# Binder changes against an Amphibacillus MarR family regulator

The target was a putative MarR family transcriptional regulator from Amphibacillus.

Target sequence: MSEDLIFNIRLTYFALEKVKHLYFEKQNLTASQGDLLLYLGFASRVKDEISQKDIEQHFRLSNPTVTGLLNRLEEKDFVKRQKSTIDGRTNNILLTEKSTDVLNQFKSHKEAIDQKIYRGFSNDDVKQLVKYLKSIQTNLKSEDTK

Starting binder sequence: DRLSAAELSRALDHFLDRVYRRYPFLSPEAQTRAEELVRAFEAAVKQGGDREILRRLREEFERIAQ

Structure prediction before any mutation:
């Protein structure tokens, strides 16, 4: 019973990641580049400016790796760097119109995928499943598990 | 051998993607080495992309990431 649960959570995660990957590959983006773009889309709604340090902290990645990823996205015209209007010593990472279009299309793509995922579930089934998954996440965040 | 511009872009994209997936799970010592390897890989690409140098850097990263 427990083996089936953990195993299926892992398989579900890989299936979801594959769907996301295939979408971004069509946009000439690697998995890491797509994930970074999604983060920038989210962060731009909740922050006035986004720094490279924000990205390093969110992904737990080193400075040279994030610099490399940003350089690749900039070369592909998905991001730009501008001097921060808040702190002139840092740069603000900005999404281009190309990125906004890709992220808007991804939102529609995700809605279609959600319909596939929820096929056969009632609204109550989905709510309960979400509650169970959140409980598992809470159980795993204990310092004793780290 | 020198790689074409397209081959260099794909090699760099692939290498950074591998580091992205593994870096947070590496030991502190392996993380330090991975940072050095990323810098070396990017420098090698910028210098025209010697195929053997890039191969060697990829192989070293995979060894520390096991």
């Amino acid at each position: 019973m427990s083996e089936d649960l953990i195993f299926n959570i892992r398989l579900t995660y890989f299936a979801l990641e594959k769907v996301k990957h295939l979408y971004f590959e069509k946009q000439n983006l690697t998995a890491s580049q797509g994930d970074l773009l999604l983060y920038l889309g989210f962060a731009s709604r909740v922050k006035d400016e986004i720094s490279q340090k924000d990205i390093e902290q969110h992904f737990r990645l080193s400075n040279p790796t994030v610099t490399g990823l940003l350089n690749r996205l900039e070369e592909k015209d998905f991001v730009k760097r501008q001097k921060s209007t808040i702190d002139g010593r840092t740069n603000n990472i900005l999404l281009t119109e190309k990125s906004t279009d890709v992220l808007n299309q991804f939102k529609s793509h995700k809605e279609a995928i959600d319909q596939k995922i929820y096929r056969g579930f009632s609204n109550d089934d989905v709510k309960q499943l979400v509650k169970y998954l959140k409980s598992i996440q809470t159980n795993l965040k204990s310092e004793d598990t780290k | 051998d020198r790689l074409s511009a397209a081959e260099l872009s794909r090699a760099l994209d692939h290498f950074l993607d591998r580091v992205y997936r593994r870096y947070p799970f590496l030991s502190p010592e392996a993380q330090t080495r991975a940072e050095e390897l990323v810098r070396a890989f990017e420098a090698a690409v910028k210098q025209g992309g010697d195929r053997e140098i890039l191969r060697r850097l990829r192989e070293e990263f995979e060894r520390i990431a096991q």

All structures and binding effects described here were predicted by a model, and none was measured in an experiment.

## The patches around target L61 and P64

The first mutant combined Y20R in binder helix 1 with V38T in helix 2, and came out far behind the starting design in the prediction. Binder Y20 had rested against target S32, D35, F59 and L61, hydrogen bonding to that aspartate, while V38 had met target P64. The mutant could not be placed reliably. A charge beside the nonpolar F59 and L61 may have been costly, but the two changes were not separated.

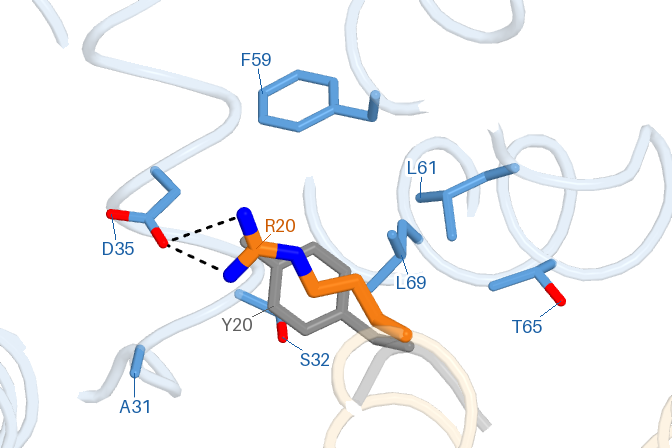
Y20R near target S32, D35, F59 and L61, with the old side chain in gray, the new one in orange and target residues in blue. Only one of the repeated predictions is pictured each time, with dashes for its possible hydrogen bonds; some don't hold up in repeat predictions, and the text doesn't count them.

Y20F with R21W, both in helix 1, was less likely to bind than the starting design, by the model. F20 stayed against target S32, F59 and L61 and reached L69, but lacked the hydroxyl that had bonded to target D35. W21 lay against target A31, which R21 had only grazed. Either the missing bond or the bulky tryptophan could have been responsible.

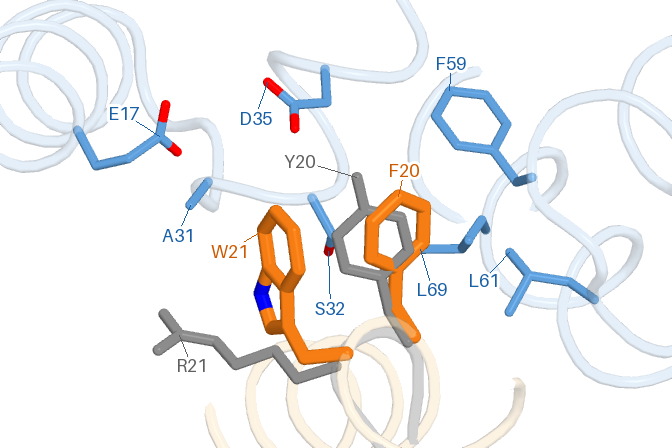
Y20F and R21W with target A31, S32, D35, F59, L61 and L69.

V38I alone brought a large predicted loss. The isoleucine kept the contact with target P64 and added T65, and binder L16 gained a contact with target R72. These contacts did not explain the result, though the site may have had little room for an extra carbon.

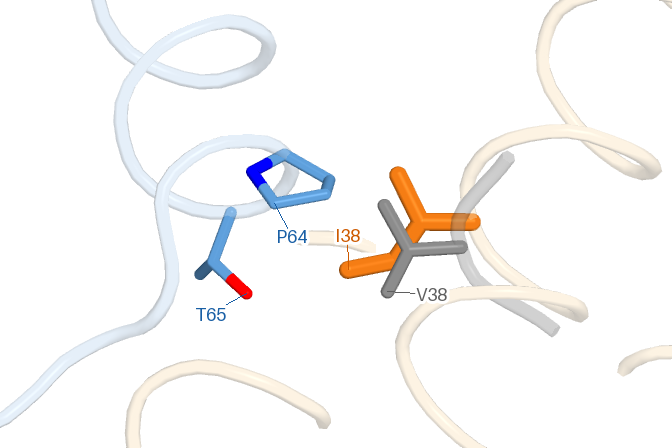
V38I beside target P64 and T65.

## The target helix bearing G68 and R72

The helix 1 pair S9E and D13T came out far behind in the prediction. Binder D13 had formed salt bridges with target R72 and K76, hydrogen bonded to Q33 and touched T30. In the mutant the binder sat differently, with E9 bonding to target Q57 and T13 just reaching it. A neutral threonine cannot form salt bridges, which may have released the helix, although S9E could also have contributed.

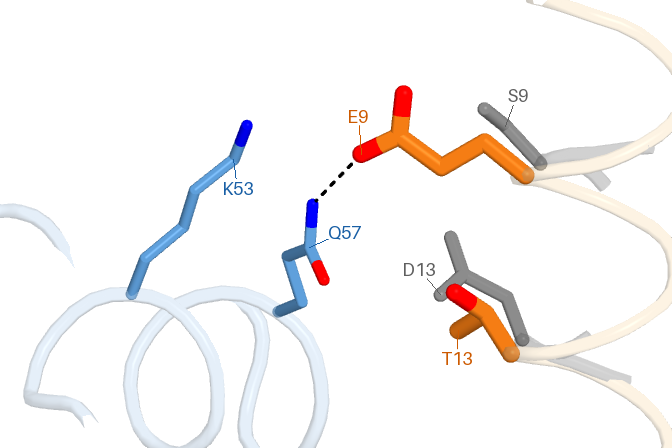
D13T and S9E near target K53 and Q57, with the old binder overlaid on the new pose.

E42M, in helix 2, gave a predicted gain. The glutamate had only skimmed target P64 and G68, whereas the methionine settled against T67 and G68. A flexible nonpolar chain plausibly suited the surface left open by a glycine. This mutant became the current lead.

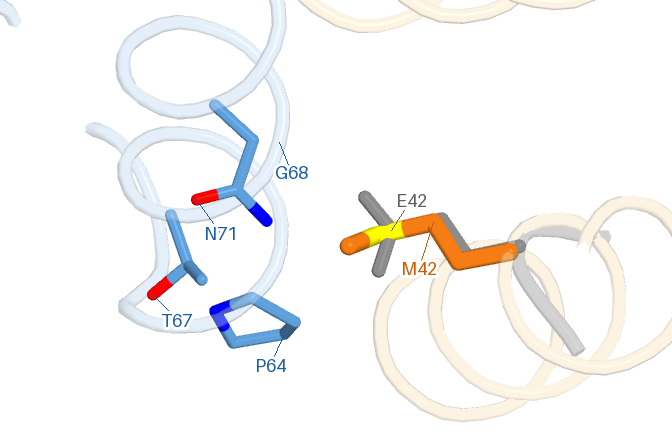
E42M with target P64, T67, G68 and N71.

## The target loop at L61 and S62

Y20E made the current lead much less likely to bind, by the model. No dependable binding arrangement was found once the tyrosine was gone. In the former arrangement, the glutamate would have faced target D35 and the nonpolar F59 and L61, so charge repulsion and the cost of burying a carboxylate were likely causes.

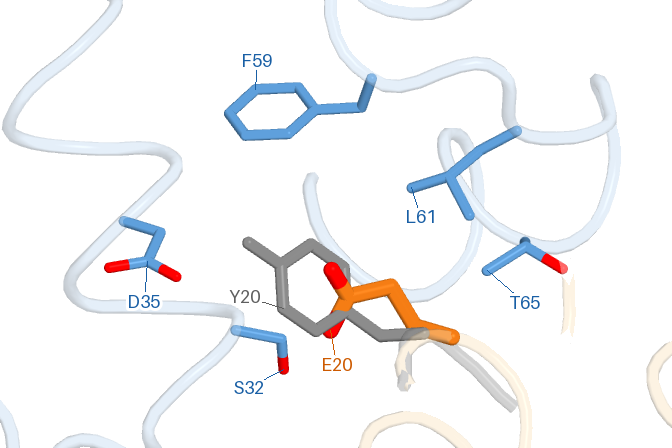
Y20E overlaid on the earlier pose, near target S32, D35, F59 and L61.

Y20A together with E35D in helix 2 came out ahead in the prediction. Of the tyrosine's partners, A20 kept only target L61, and binder D17 lost a hydrogen bond to the backbone of target A31. Binder D35 still met target P64 and now hydrogen bonded to S62, which E35 had simply leaned on. The shorter acid may have positioned its carboxylate better, but neither change was tested alone. Both joined E42M in the current lead.

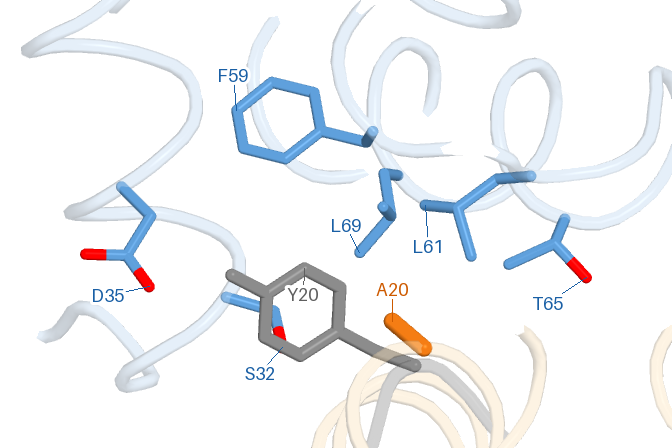
Y20A with target S32, D35, F59 and L61.

The binder change D35M led to a large predicted loss. The aspartate had bonded to target S62 beside P64, and with methionine there the model could not settle on a placement. This suggested that the junction of the target's loop and helix needed a good hydrogen bond acceptor more than added nonpolar surface.

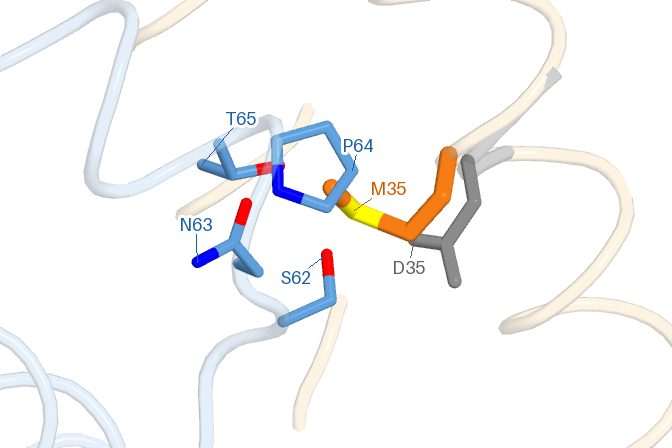
Binder D35M overlaid on the earlier pose, near target S62, N63, P64 and T65.

## The surface from target R60 to R72

L12A, in helix 1, left the prediction about level, and the current lead was kept. The leucine had lain against target R72, which the alanine scarcely reached. That nonpolar contact apparently contributed little.

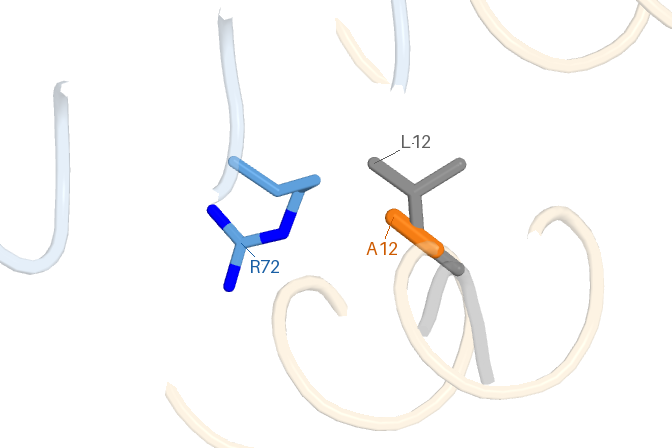
L12A beside target R72.

With L16E in helix 1 and R39W in helix 2, the binder was far less likely to bind, by the model. L16 had covered target G68 and L69, and R39 had met target P64. The binder shifted: E16 paired with target R10, W39 found no lasting partner, and D13 lost its salt bridge to target R72. A charge on a nonpolar patch could have driven the shift, but the tryptophan's share was unknown.

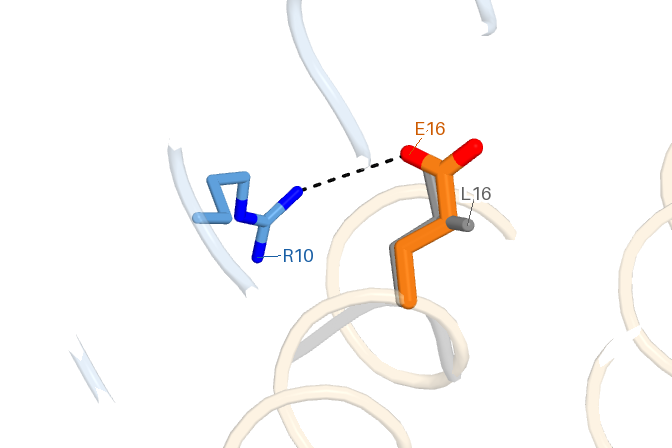
L16E near target R10, with the old binder overlaid on the new pose.

Y23A in helix 1, paired with M42A, made no clear predicted difference and was not kept. Y23 had rested on target L61 and S62, while A23 only brushed L61, and binder P24 lost its contact with target R60. A42 had no consistent partner, but in the current lead M42 itself only grazed target P64 and G68. Neither large side chain seemed essential in this background.

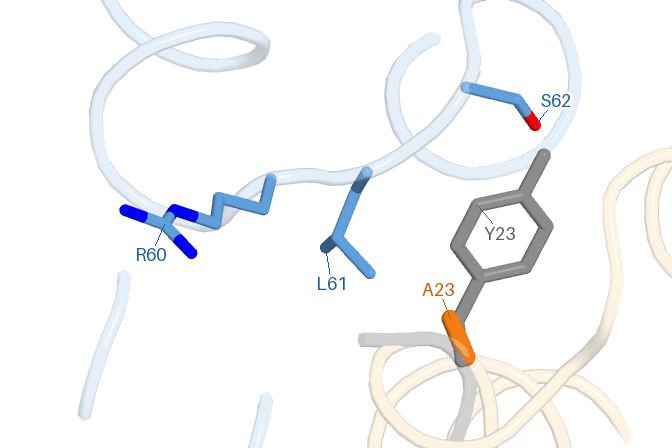
Y23A with target R60, L61 and S62.

Y23S with R39T also came out about even in the prediction, so the current lead stood. The smaller side chains kept only faint contacts, S23 with target L61 and T39 with target P64, and binder P24 again parted from target R60. The tyrosine ring and the long arginine both appeared dispensable.

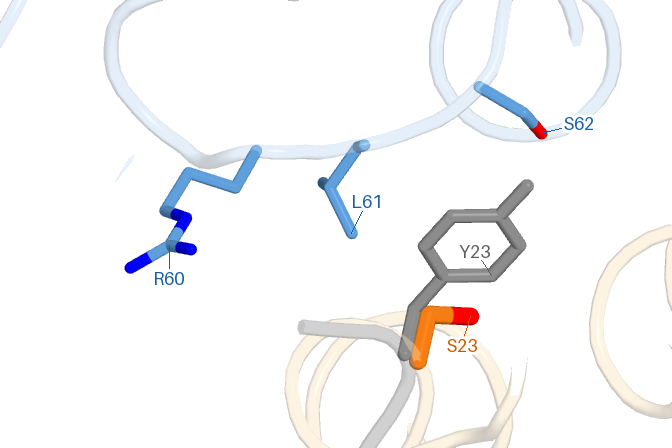
Y23S with target R60, L61 and S62.

## The region around target S32

The helix 1 changes E7D and A20F produced neither a predicted gain nor a loss, and were not carried forward. Neither acid at binder position 7 engaged the target. F20 spread across target S32, D35, F59, L61 and L69, while binder V19 gained target T65 and P24 lost target L61. Refilling the space once held by tyrosine thus added contacts without an evident benefit.

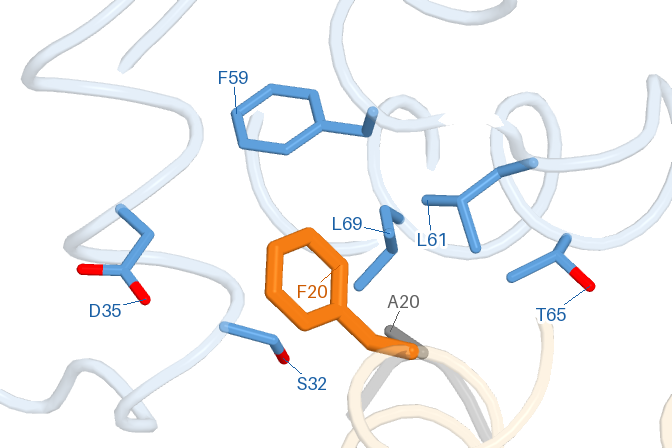
A20F among target S32, D35, F59, L61, T65 and L69.

S9D with A20H fell behind the current lead in the prediction. Where S9 had hardly reached target R72, D9 formed a salt bridge, but it also came close to the negative charge of target E75. H20 hydrogen bonded to target S32 and lay against F59 and L61, and again binder V19 gained target T65 while P24 lost L61. Repulsion from E75, or a polar ring in a largely nonpolar site, may have outweighed the new bonds.

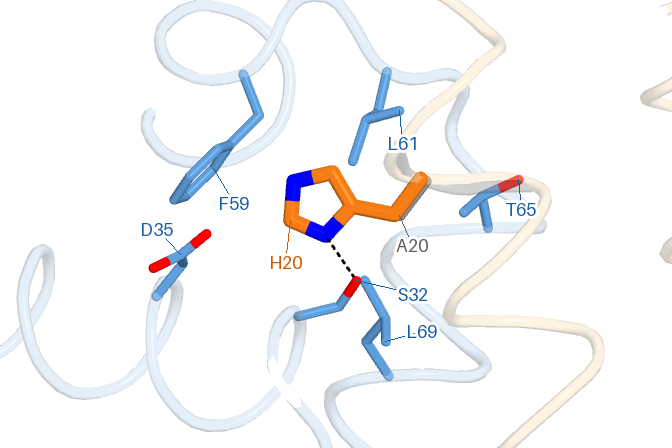
A20H among target S32, D35, F59 and L61.

A predicted loss followed D17W in helix 1. The aspartate had hydrogen bonded to both the side chain and the backbone of target S32, and the tryptophan kept only the contact with target T30. Small acids are well suited to the exposed backbone amides at the start of a helix, a role the indole presumably could not fill.

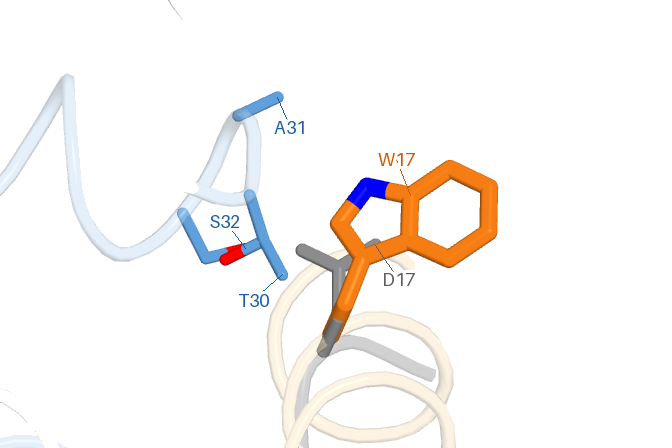
D17W beside target T30, A31 and S32.

## Target S62, G68 and R72

R21K with D35L left the binder much less likely to bind, by the model. R21 had made only glancing contact with target H21 and S32, whereas binder D35 had bonded to target S62. The mutant had no reliable placement. Since lysine preserved the charge and D35M alone had behaved similarly, the leucine was the likelier cause, though it was not isolated.

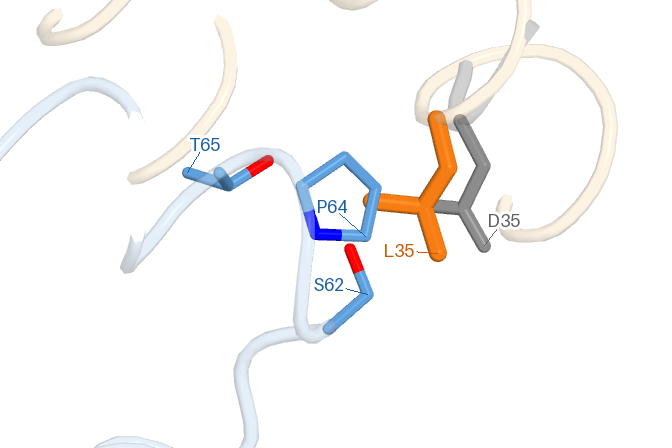
Binder D35L overlaid on the earlier pose, near target S62, P64 and T65.

D13E on its own came out far behind in the prediction. The glutamate kept the hydrogen bond to target Q33 and the salt bridges to R72 and K76, but leaned on R72 instead of T30, and binder S9 gained a hydrogen bond to R72. Such similar contacts did not account for the size of the loss. The longer side chain may have fitted the spacing of this site less well.

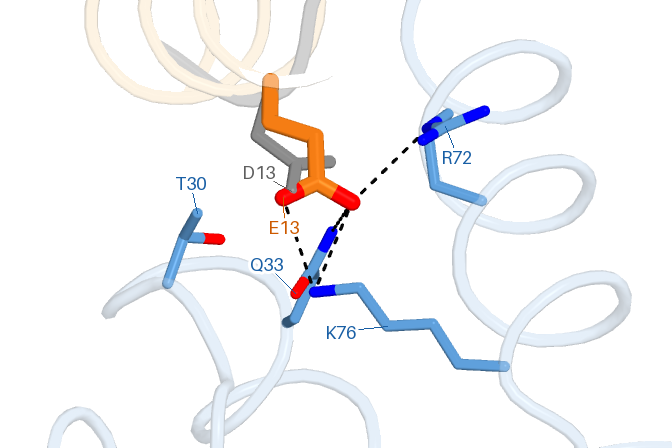
D13E with target T30, Q33, R72 and K76.

S9A with M42E was about as likely to bind as the current lead, by the model, and was not adopted. Like the serine, A9 just reached target R72, and E42 skimmed target G68 much as M42 had skimmed P64 and G68. The earlier advantage of methionine was not evident here, perhaps because its closer fit had not persisted after Y20A and E35D.

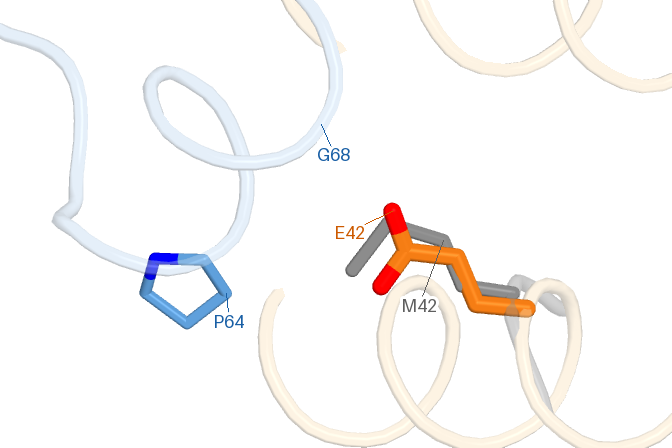
M42E beside target P64 and G68.

## The whole interface

The best design carried Y20A, E35D and E42M. It came out far ahead of the starting design in the prediction, and its interface was modelled with confidence.

Final binder sequence: DRLSAAELSRALDHFLDRVARRYPFLSPEAQTRADELVRAFMAAVKQGGDREILRRLREEFERIAQ

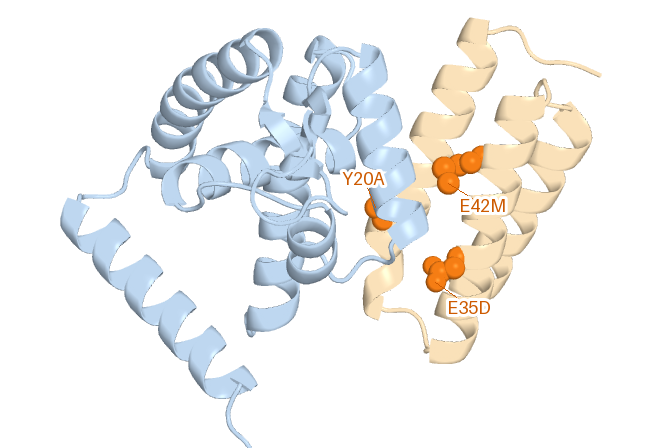
The final complex, with the target in pale blue, the binder in pale orange and the side chains changed by Y20A, E35D and E42M as orange spheres.

The predictions favored short acids at the binder's polar anchors: D13 facing target Q33, R72 and K76, D17 at target S32, and D35 at target S62. Between them, they favored keeping binder L16 over target G68 and L69, although it was changed only in a pair, and V38 against target P64. Binder position 20 accepted uncharged side chains as different as alanine and phenylalanine. Methionine at position 42 helped in the starting background but seemed optional later, and binder L12, Y23 and R39 could be shortened at little predicted cost.

The predictions disfavored a charge at binder position 20 and probably at 16, nonpolar replacements for binder D35, and tryptophan in place of D17. At binder positions 13 and 38 size mattered as well as chemistry, since a single added carbon at either brought a large predicted loss.